Scientist: The target is an AlpA family transcriptional regulator, and the binder is a nanobody.
Target sequence: MGYDGRVKRYLSITEAAERAGLSRNTVKAYVKVPGRFPKPDAKIGRVQGWLPQTIDSWMKQRSK
Starting nanobody, numbered straight along the chain: QVQLQESGGGLVQAGGSLRLSCAVSGSISSIDFLGWYRQAPGKQREFVASINRGGNTYYRDSVKGRFTISRDNAKNTVYLQMNSLKPEDTAVYYCNAAQLPRRRYDPDKDYWGQGTQVTVSS

Structure prediction before any mutation:
């Protein structure tokens, strides 16, 4: 129930790629092209993170 | 597959304008992004602009406000209007069509035209 010591789980670029069924290098290339991959939901310094539902929604939109 | 044919390149003085066109044919219903990249001699190919299926546009920072990408769905053609051209815009411009995977583990596909030369003289 809310954040009382719980941390939101973000996927790394490697985990986001795996969830999407893409290679890490493919996702790295997509991230460099504006609009080709969802914007990260979080950044810690230079490290990017995506919520699982962000990746799932992106996959669903493309399957239609 | 998808075929792309660019046109509209040429020689223009700095400050001038050009309009590039890219005719898209083949299996176009599956294309998620249409766009333009460019490559100057001795440099890596770089993103310039793209337009997605929903009409959203994206630009390289150095061309924002000067270049406009647009699409005519009836003609299956994507355009790049290039205004206020600078010598640093000199490059071969390539049309790109990208098909992102629909299902897990589908391959992605990128299609490329043969390029059109844009030369901006100072």
């Amino acid at each position: 129930m809310g954040y009382d010591g719980r941390v939101k789980r973000y996927l790394s670029i490697t985990e986001a790629a795996e969830r999407a069924g893409l290679s890490r290098n493919t996702v790295k290339a997509y991230v460099k092209v504006p609009g080709r991959f969802p914007k990260p939901d979080a950044k810690i310094g230079r490290v990017q993170g995506w919520l699982p539902q962000t990746i799932d929604s992106w996959m669903k939109q493309r399957s239609k | 597959q998808v075929q792309l044919q660019e046109s509209g390149g040429g020689l223009v003085q700095a400050g001038g304008s050009l309009r590039l066109s890219c005719a898209v044919s083949g299996s176009i219903s599956s294309i998620d992004f249409l766009g333009w990249y460019r490559q100057a001699p001795g440099k890596q190919r770089e993103f310039v602009a793209s337009i997605n299926r929903g009409g959203n546009t994206y630009y390289r920072d150095s061309v924002k406000g000067r270049f406009t990408i647009s699409r005519d769905n009836a003609k299956n053609t994507v355009y790049l209007q290039m205004n206020s051209l600078k010598p640093e815009d000199t490059a071969v411009y390539y049309c790109n069509a990208a098909q992102l995977p629909r299902r897990r583990y589908d391959p992605d596909k990128d299609y490329w035209g043969q390029g059109t030369q844009v030369t901006v003289s100072s």

Colleague: Every verdict here is a structure prediction model's reading of the interface, and none of it comes from the lab.

Scientist: Start with R102Y, in the nanobody's CDR3 loop. What does Arg102 touch, and what does tyrosine do there?

Colleague: Nothing can be said about Arg102's contacts, because the model has no trustworthy placement for the starting nanobody on the target. The change is predicted to be harmful, so the starting design remains the current lead. Tyr102 has no reliable placement either. The swap trades a positive charge for an aromatic ring, but the contacts can't tell us why that costs anything.

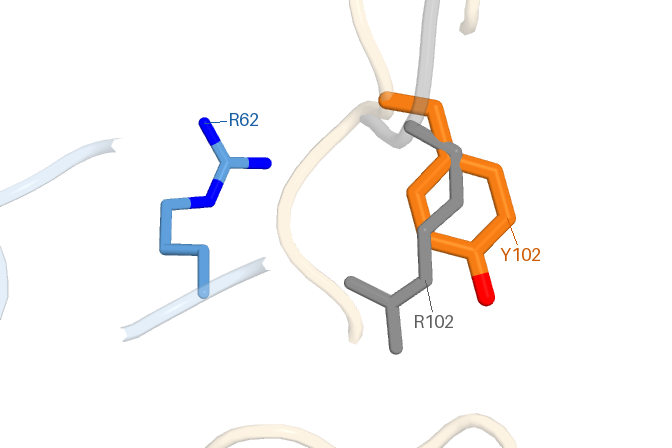
R102Y, with the old binder laid onto the new pose: old side chain gray, new one orange, the target's Arg62 blue. The close-ups each come from a single predicted structure, whose polar contacts are dashed; a bond that most other predictions lack is treated as absent in the text.

Scientist: Next is N96D + Y105F, two more CDR3 positions. One change adds a negative charge and the other removes a hydroxyl.

Colleague: Asn96 and Tyr105 also start without dependable contacts. Computed binding goes down, and the current lead stays put. Asp96 and Phe105 are no better placed, so the model offers no structural reason. Since the changes come together, neither can be singled out.

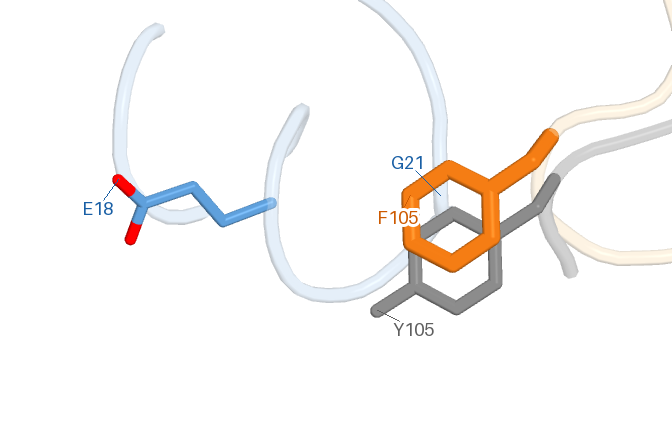
Y105F, shown with the target's Glu18 and Gly21.

Scientist: What about Y58G, in CDR2? It strips away a whole aromatic side chain.

Colleague: Tyr58 is still part of a nanobody the model can't place, so its role is unclear at this stage. The mutant is predicted to be deleterious, and the lead doesn't change. Gly58 has no trusted contacts. Glycine has no side chain to offer a partner, which may matter, but nothing in the modelled contacts confirms it.

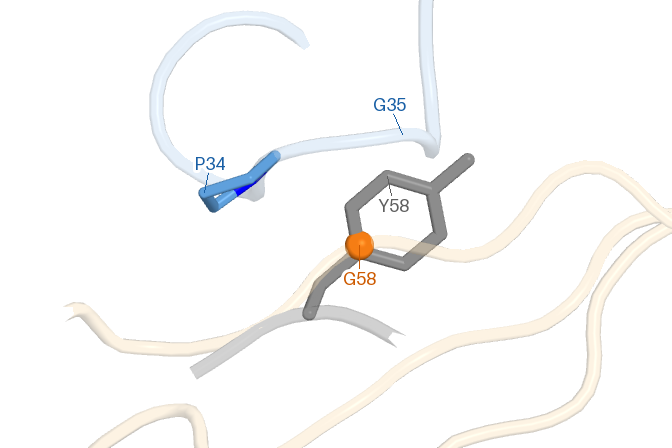
Y58G, shown with the target's Pro34 and Gly35.

Scientist: Now P101A, back in CDR3. Proline stiffens a backbone and alanine doesn't. Does that matter here?

Colleague: Pro101 begins with no reliable contacts, like its neighbors. With alanine, computed binding goes up by a large margin, and this mutant becomes the current lead. The model now places the nanobody with some confidence, and the backbone of Ala101 hydrogen-bonds to the target's Tyr30 and Arg62, both in helices. A likely reason is that losing proline's rigidity lets the loop settle against the target.

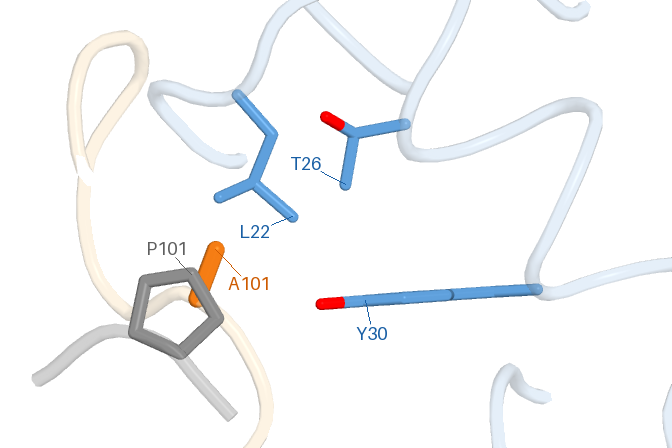
P101A, with the old binder laid onto the new pose, near the target's Leu22, Thr26 and Tyr30.

Scientist: With Ala101 in place, R102Y comes up again, this time as R102Y + R103T. What are the two arginines doing now?

Colleague: Arg102's side chain hydrogen-bonds to the backbone of the target's Arg62 and lies against that residue, although the two positive charges sit close together. Arg103 only grazes the target's Gly21 and Leu22. The pair is predicted to be beneficial, and the mutant takes over as the current lead. Tyr102 still rests against Arg62, while Thr103 grazes the same two residues as before. Tyrosine probably helps by removing the like charge, but R103T comes along with it, so the gain can't be assigned to either. R102Y alone went the other way in the starting design, so its effect may depend on its surroundings.

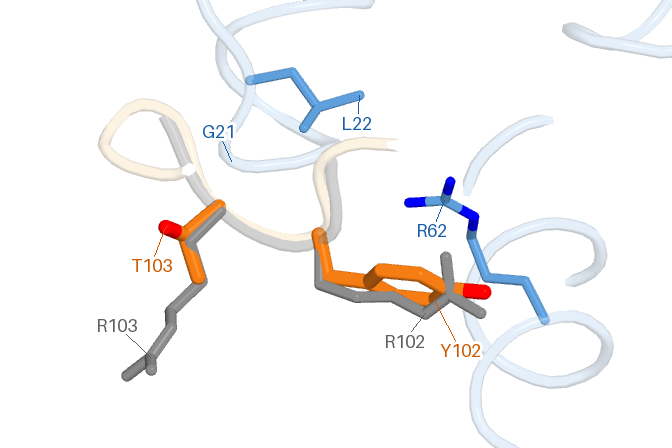
R102Y + R103T, shown with the target's Gly21, Leu22 and Arg62.

Scientist: G54L moves to CDR2. Does Gly54 have a job?

Colleague: It has no lasting contact with the target. The change is predicted to be neutral, and the current lead is kept. Leu54 does reach the target's Gln61 and lies against it. A greasy side chain on a polar one is a modest match, which may be why the extra contact brings no predicted gain.

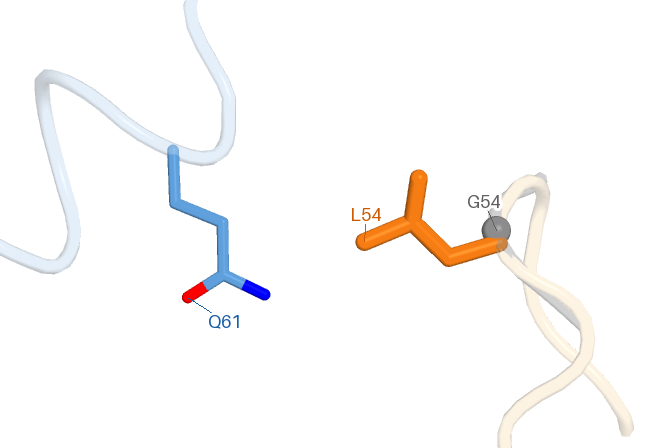
G54L, shown with the target's Gln61.

Scientist: N96D returns, now by itself and in the newer lead. Asn96 only skims the target's Arg36, and aspartate would put a negative charge beside that positive one.

Colleague: On charge alone it looks attractive, yet the change is predicted to destabilize the complex severely. The current lead stands. The model loses its dependable placement altogether, so Asp96 has no contacts to interpret. The contacts don't explain why the opposite charge fails to help.

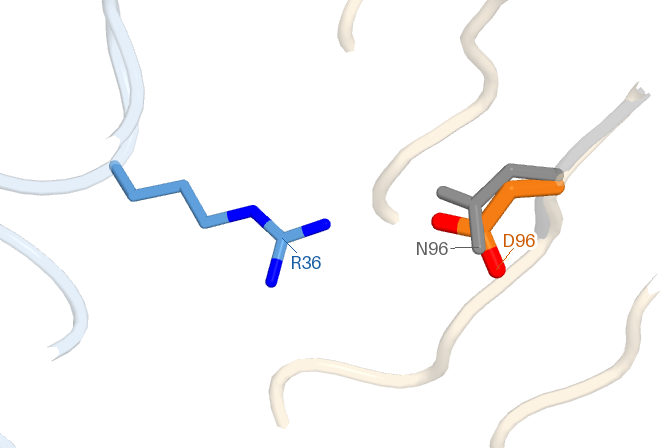
N96D, with the variant laid onto the earlier design's pose, beside the target's Arg36.

Scientist: L100E + R104Q alters two CDR3 residues at once. What do the originals hold on to?

Colleague: Leu100 lies against the target's Tyr30 and Arg36. Arg104 does more: it forms a salt bridge with the target's Glu18, shares a backbone-to-backbone hydrogen bond with Gly21 and rests on Leu22. Computed binding goes down sharply, leaving the lead as it is. Neither new residue has a reliable placement. Glutamine carries no charge, so it can't replace the salt bridge to Glu18, which may be part of the loss. How much belongs to L100E is unknown.

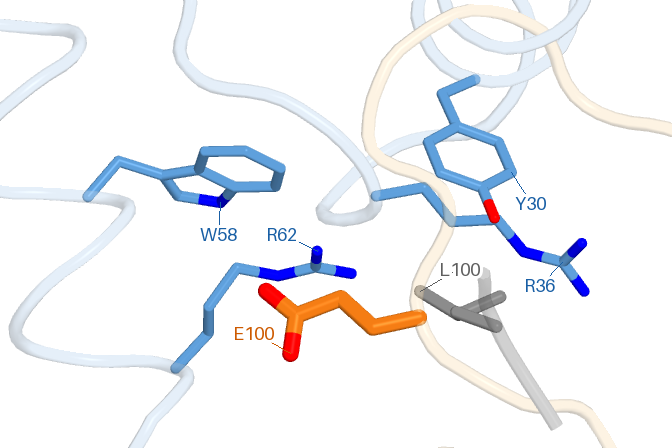
L100E, with the variant laid onto the earlier design's pose, near the target's Tyr30, Arg36, Trp58 and Arg62.

Scientist: Then a gentler swap at the same position, L100M + D108G. Leu100 still covers Tyr30 and Arg36, and Asp108 also lies against Tyr30.

Colleague: This pair is predicted to be helpful, and it gives us a new current lead. Met100 keeps both of leucine's contacts, whereas Gly108 has no steady contact with the target. Methionine is also nonpolar, which likely explains why the packing survives. The contacts don't show where the improvement comes from, and the two changes aren't separated.

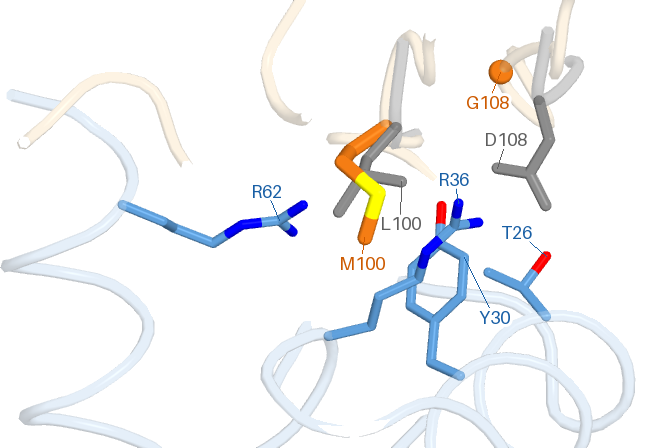
L100M + D108G, shown with the target's Thr26, Tyr30, Arg36 and Arg62.

Scientist: A101Y + R104Y puts two large aromatic residues into CDR3. What is at stake?

Colleague: Ala101's backbone hydrogen bonds to Tyr30 and Arg62 are at stake, as are Arg104's salt bridge to Glu18 and its contacts with Gly21 and Leu22. The mutant is predicted to be strongly deleterious, so the current lead holds. Tyr101 has no steady contact. Tyr104 settles on Gly21, Leu22 and Ser23 and gains hydrogen bonds to Ser23 and Thr26, and the nanobody's Tyr102 and Tyr105 pick up new neighbors too. Those gains evidently don't compensate in the model. One likely factor is that tyrosine lacks the positive charge to pair with Glu18, though the two changes can't be untangled.

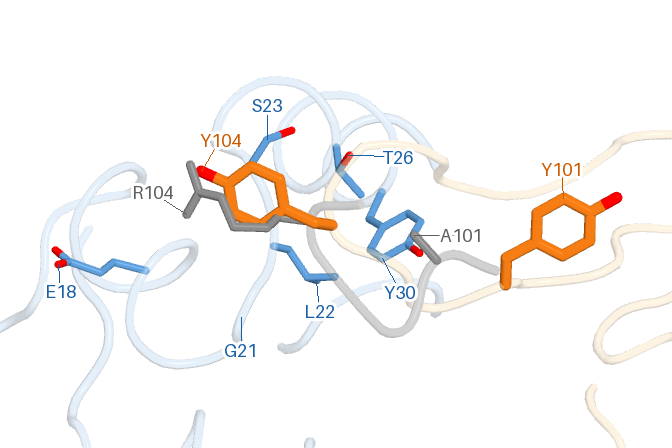
A101Y + R104Y, shown with the target's Glu18, Gly21, Leu22, Ser23, Thr26 and Tyr30.

Scientist: Y102F is about as small as a change gets: one hydroxyl gone, ring kept. Tyr102 rests against the target's Arg62.

Colleague: Even so, computed binding goes down, and the current lead is unchanged. Phe102 lies against Arg62 just as tyrosine does, so the listed contacts don't account for the drop. The missing polar group may matter in a way they don't capture.

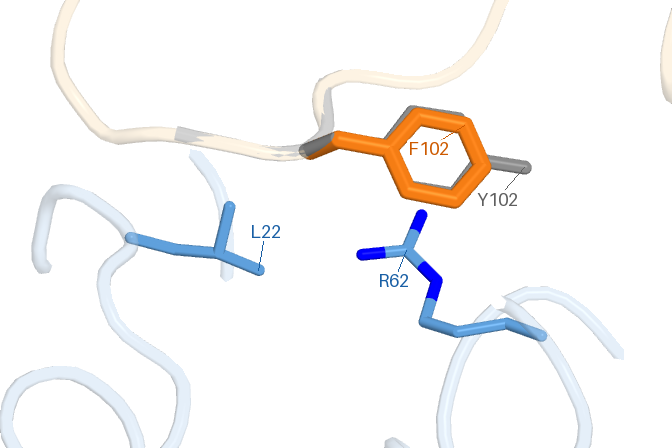
Y102F, shown with the target's Leu22 and Arg62.

Scientist: M100L + Y102R restores the starting residue at both positions. Met100 touches Tyr30 and Arg36, and Tyr102 touches Arg62.

Colleague: Together they are predicted to be harmful, and the lead isn't replaced. Leu100 makes the same contacts as methionine. Arg102 still lies against Arg62, but positive charge faces positive charge again, a plausible cost. The contacts point more toward position 102 than 100, without proving it.

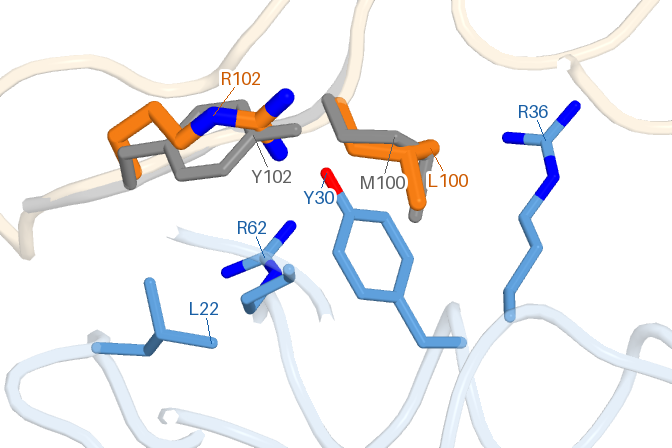
M100L + Y102R, shown with the target's Leu22, Tyr30, Arg36 and Arg62.

Scientist: A98D + A101Q replaces two small alanines with larger polar residues. What do the alanines contribute?

Colleague: Ala98 just brushes the target's Arg36, while Ala101 supplies the backbone hydrogen bonds to Tyr30 and Arg62. The pair is predicted to destabilize the complex by a wide margin, and the current lead remains. No dependable placement is left for either new residue. Added bulk and polarity in this part of the loop may be poorly tolerated, but the blame can't be divided between them.

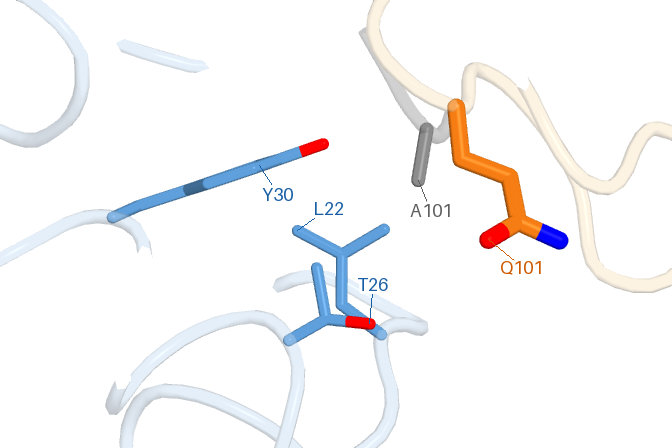
A101Q, with the variant laid onto the earlier design's pose, near the target's Leu22, Thr26 and Tyr30.

Scientist: M100Y + Y102D gives position 100 a ring and position 102 a negative charge close to Arg62. The old pair covers Tyr30, Arg36 and Arg62.

Colleague: Computed binding goes down, so the lead carries on. Tyr100 actually gains: it lies against Tyr30, Arg36, Trp58 and Arg62, and its side chain hydrogen-bonds to the backbone of Arg36. Asp102 merely skims Gly21, Leu22 and Arg62. Elsewhere the nanobody loses Asn96's hydrogen bond to Arg36 and two salt bridges, Arg104 to Glu18 and Asp110 to Arg36. Losing those polar links probably outweighs the new packing, whichever change causes it.

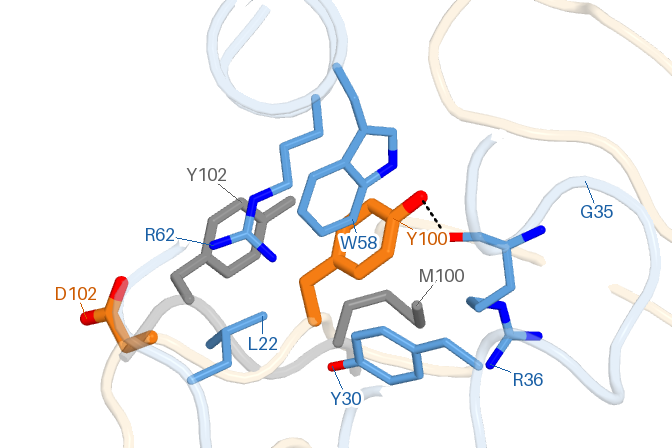
M100Y + Y102D, shown with the target's Leu22, Tyr30, Gly35, Arg36, Trp58 and Arg62.

Scientist: N96P + Y102R tests position 96 again. In the lead, Asn96 hydrogen-bonds to Arg36 and Tyr102 rests on Arg62.

Colleague: This mutant is predicted to be highly deleterious, and the current lead survives. Pro96 has no steady contact. Arg102 hydrogen-bonds to the backbone of Arg62 but brings the like charges together once more. The nanobody's Ser50 and Tyr58 find new contacts, while Phe47 lets go of the target's Val33 and Arg104 loses its salt bridge. Proline's side chain can't hydrogen-bond as asparagine's does, which likely contributes, though the changes arrive together.

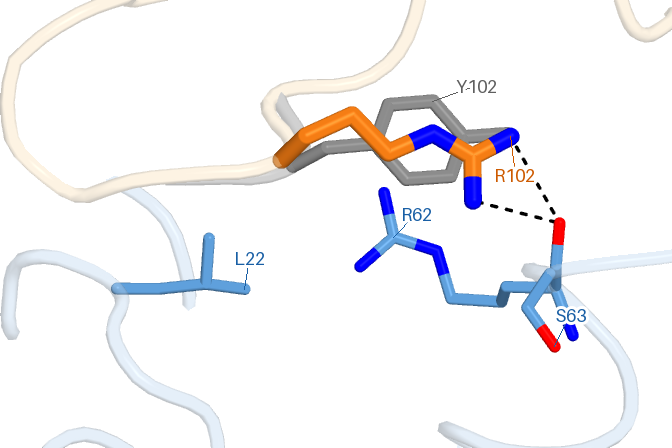
Y102R, shown with the target's Leu22, Arg62 and Ser63.

Scientist: Y102L, on its own, keeps a nonpolar side chain but drops the ring. Does Arg62 care?

Colleague: Tyr102 lies against Arg62, and the swap to leucine is predicted to be harmful. The lead stays. Leu102 only skims Gly21, Leu22 and Arg62. The smaller, non-aromatic side chain probably covers Arg62 less well.

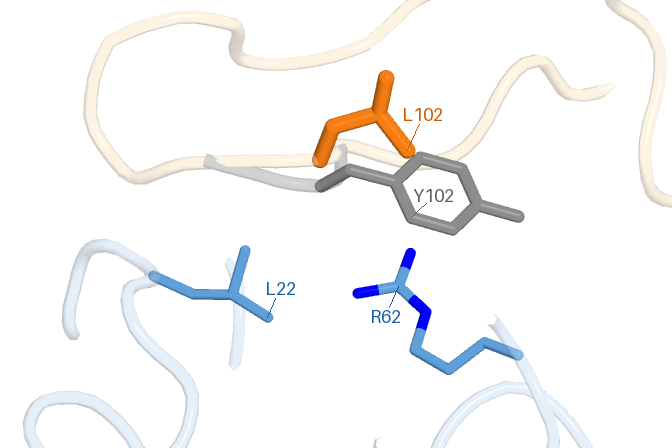
Y102L, shown with the target's Leu22 and Arg62.

Scientist: A101S + D110E makes two conservative changes. Ala101 has its backbone hydrogen bonds, and Asp110 has a salt bridge with the target's Arg36.

Colleague: The pair is predicted to be harmless, with no real movement either way, so the current lead is retained. Ser101 keeps the backbone hydrogen bonds to Tyr30 and Arg62, and Glu110 keeps the salt bridge. That fits the chemistry: serine is still small, and glutamate is still negative. Arg104's salt bridge to Glu18 disappears from the model, yet the prediction hardly shifts.

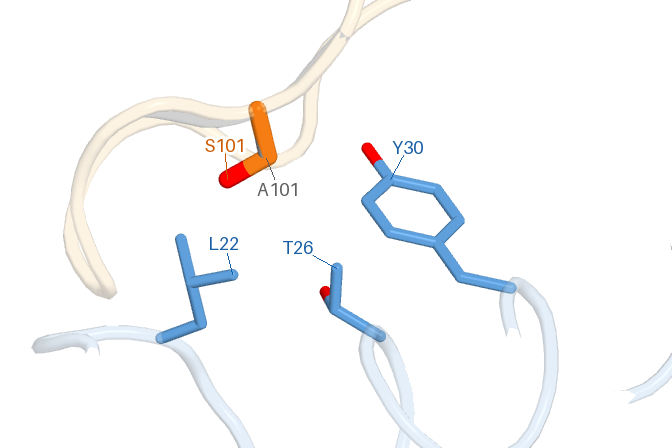
A101S, shown with the target's Leu22, Thr26 and Tyr30.

Scientist: And M100L + A101P, which brings proline back at 101?

Colleague: Met100 covers Tyr30 and Arg36, and Ala101 holds Tyr30 and Arg62 through its backbone. Computed binding goes down steeply, and the current lead is kept. Neither Leu100 nor Pro101 has a dependable placement. Proline's rigidity is the likelier culprit, since leucine kept its contacts in an earlier mutant, but this pair doesn't isolate it.

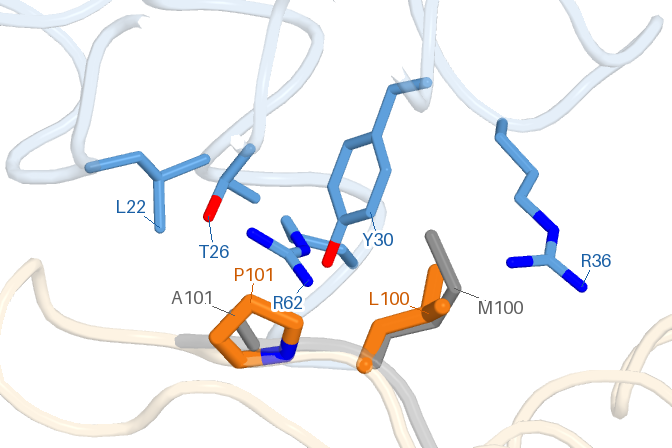
M100L + A101P, shown with the target's Leu22, Tyr30, Thr26, Arg36 and Arg62.

Scientist: Which design is the overall best, then?

Colleague: It is the lead carrying L100M, P101A, R102Y, R103T and D108G. It is predicted to be far better than the starting nanobody, with a confidently modelled interface.
Final design: QVQLQESGGGLVQAGGSLRLSCAVSGSISSIDFLGWYRQAPGKQREFVASINRGGNTYYRDSVKGRFTISRDNAKNTVYLQMNSLKPEDTAVYYCNAAQMAYTRYDPGKDYWGQGTQVTVSS

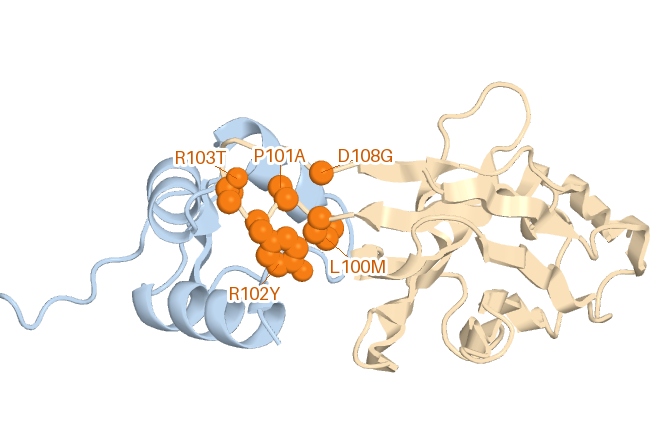
The whole final complex, with the target pale blue, the binder pale orange and the side chains that differ from the start as orange spheres.

Scientist: So what does this target want from a binder?

Colleague: The predictions favor a CDR3 that settles against the helix residues Tyr30 and Arg62 and the loop around Arg36. Position 101 should be small: alanine does well, and serine is tolerated alongside D110E. Proline is the thing to avoid there, and tyrosine and glutamine both appear in mutants that fall badly.

Position 102 favors tyrosine against Arg62. Phenylalanine and leucine each lower the prediction alone, and arginine and aspartate do so in pairs. That preference belongs to the newer leads, because R102Y didn't help the starting design. Position 100 suits a nonpolar side chain over Tyr30 and Arg36. Methionine is in the best design, but its advantage over leucine is never isolated.

For polar contacts, keep asparagine at 96, facing Arg36; aspartate is predicted to be harmful there even alone. An acidic residue at 110 pairs with Arg36. Arginine at 104 reaches Glu18, Gly21 and Leu22, and both pairs that replace it drop sharply. Its salt bridge isn't everything, though, since one neutral mutant loses it.

Outside CDR3, the nanobody's Phe33, Phe47 and Tyr58 cover the target's loop from Val33 to Arg36. The first two are never varied, and Y58G is predicted to hurt, if only in the starting design. Whether any of these nanobodies really binds is still unknown.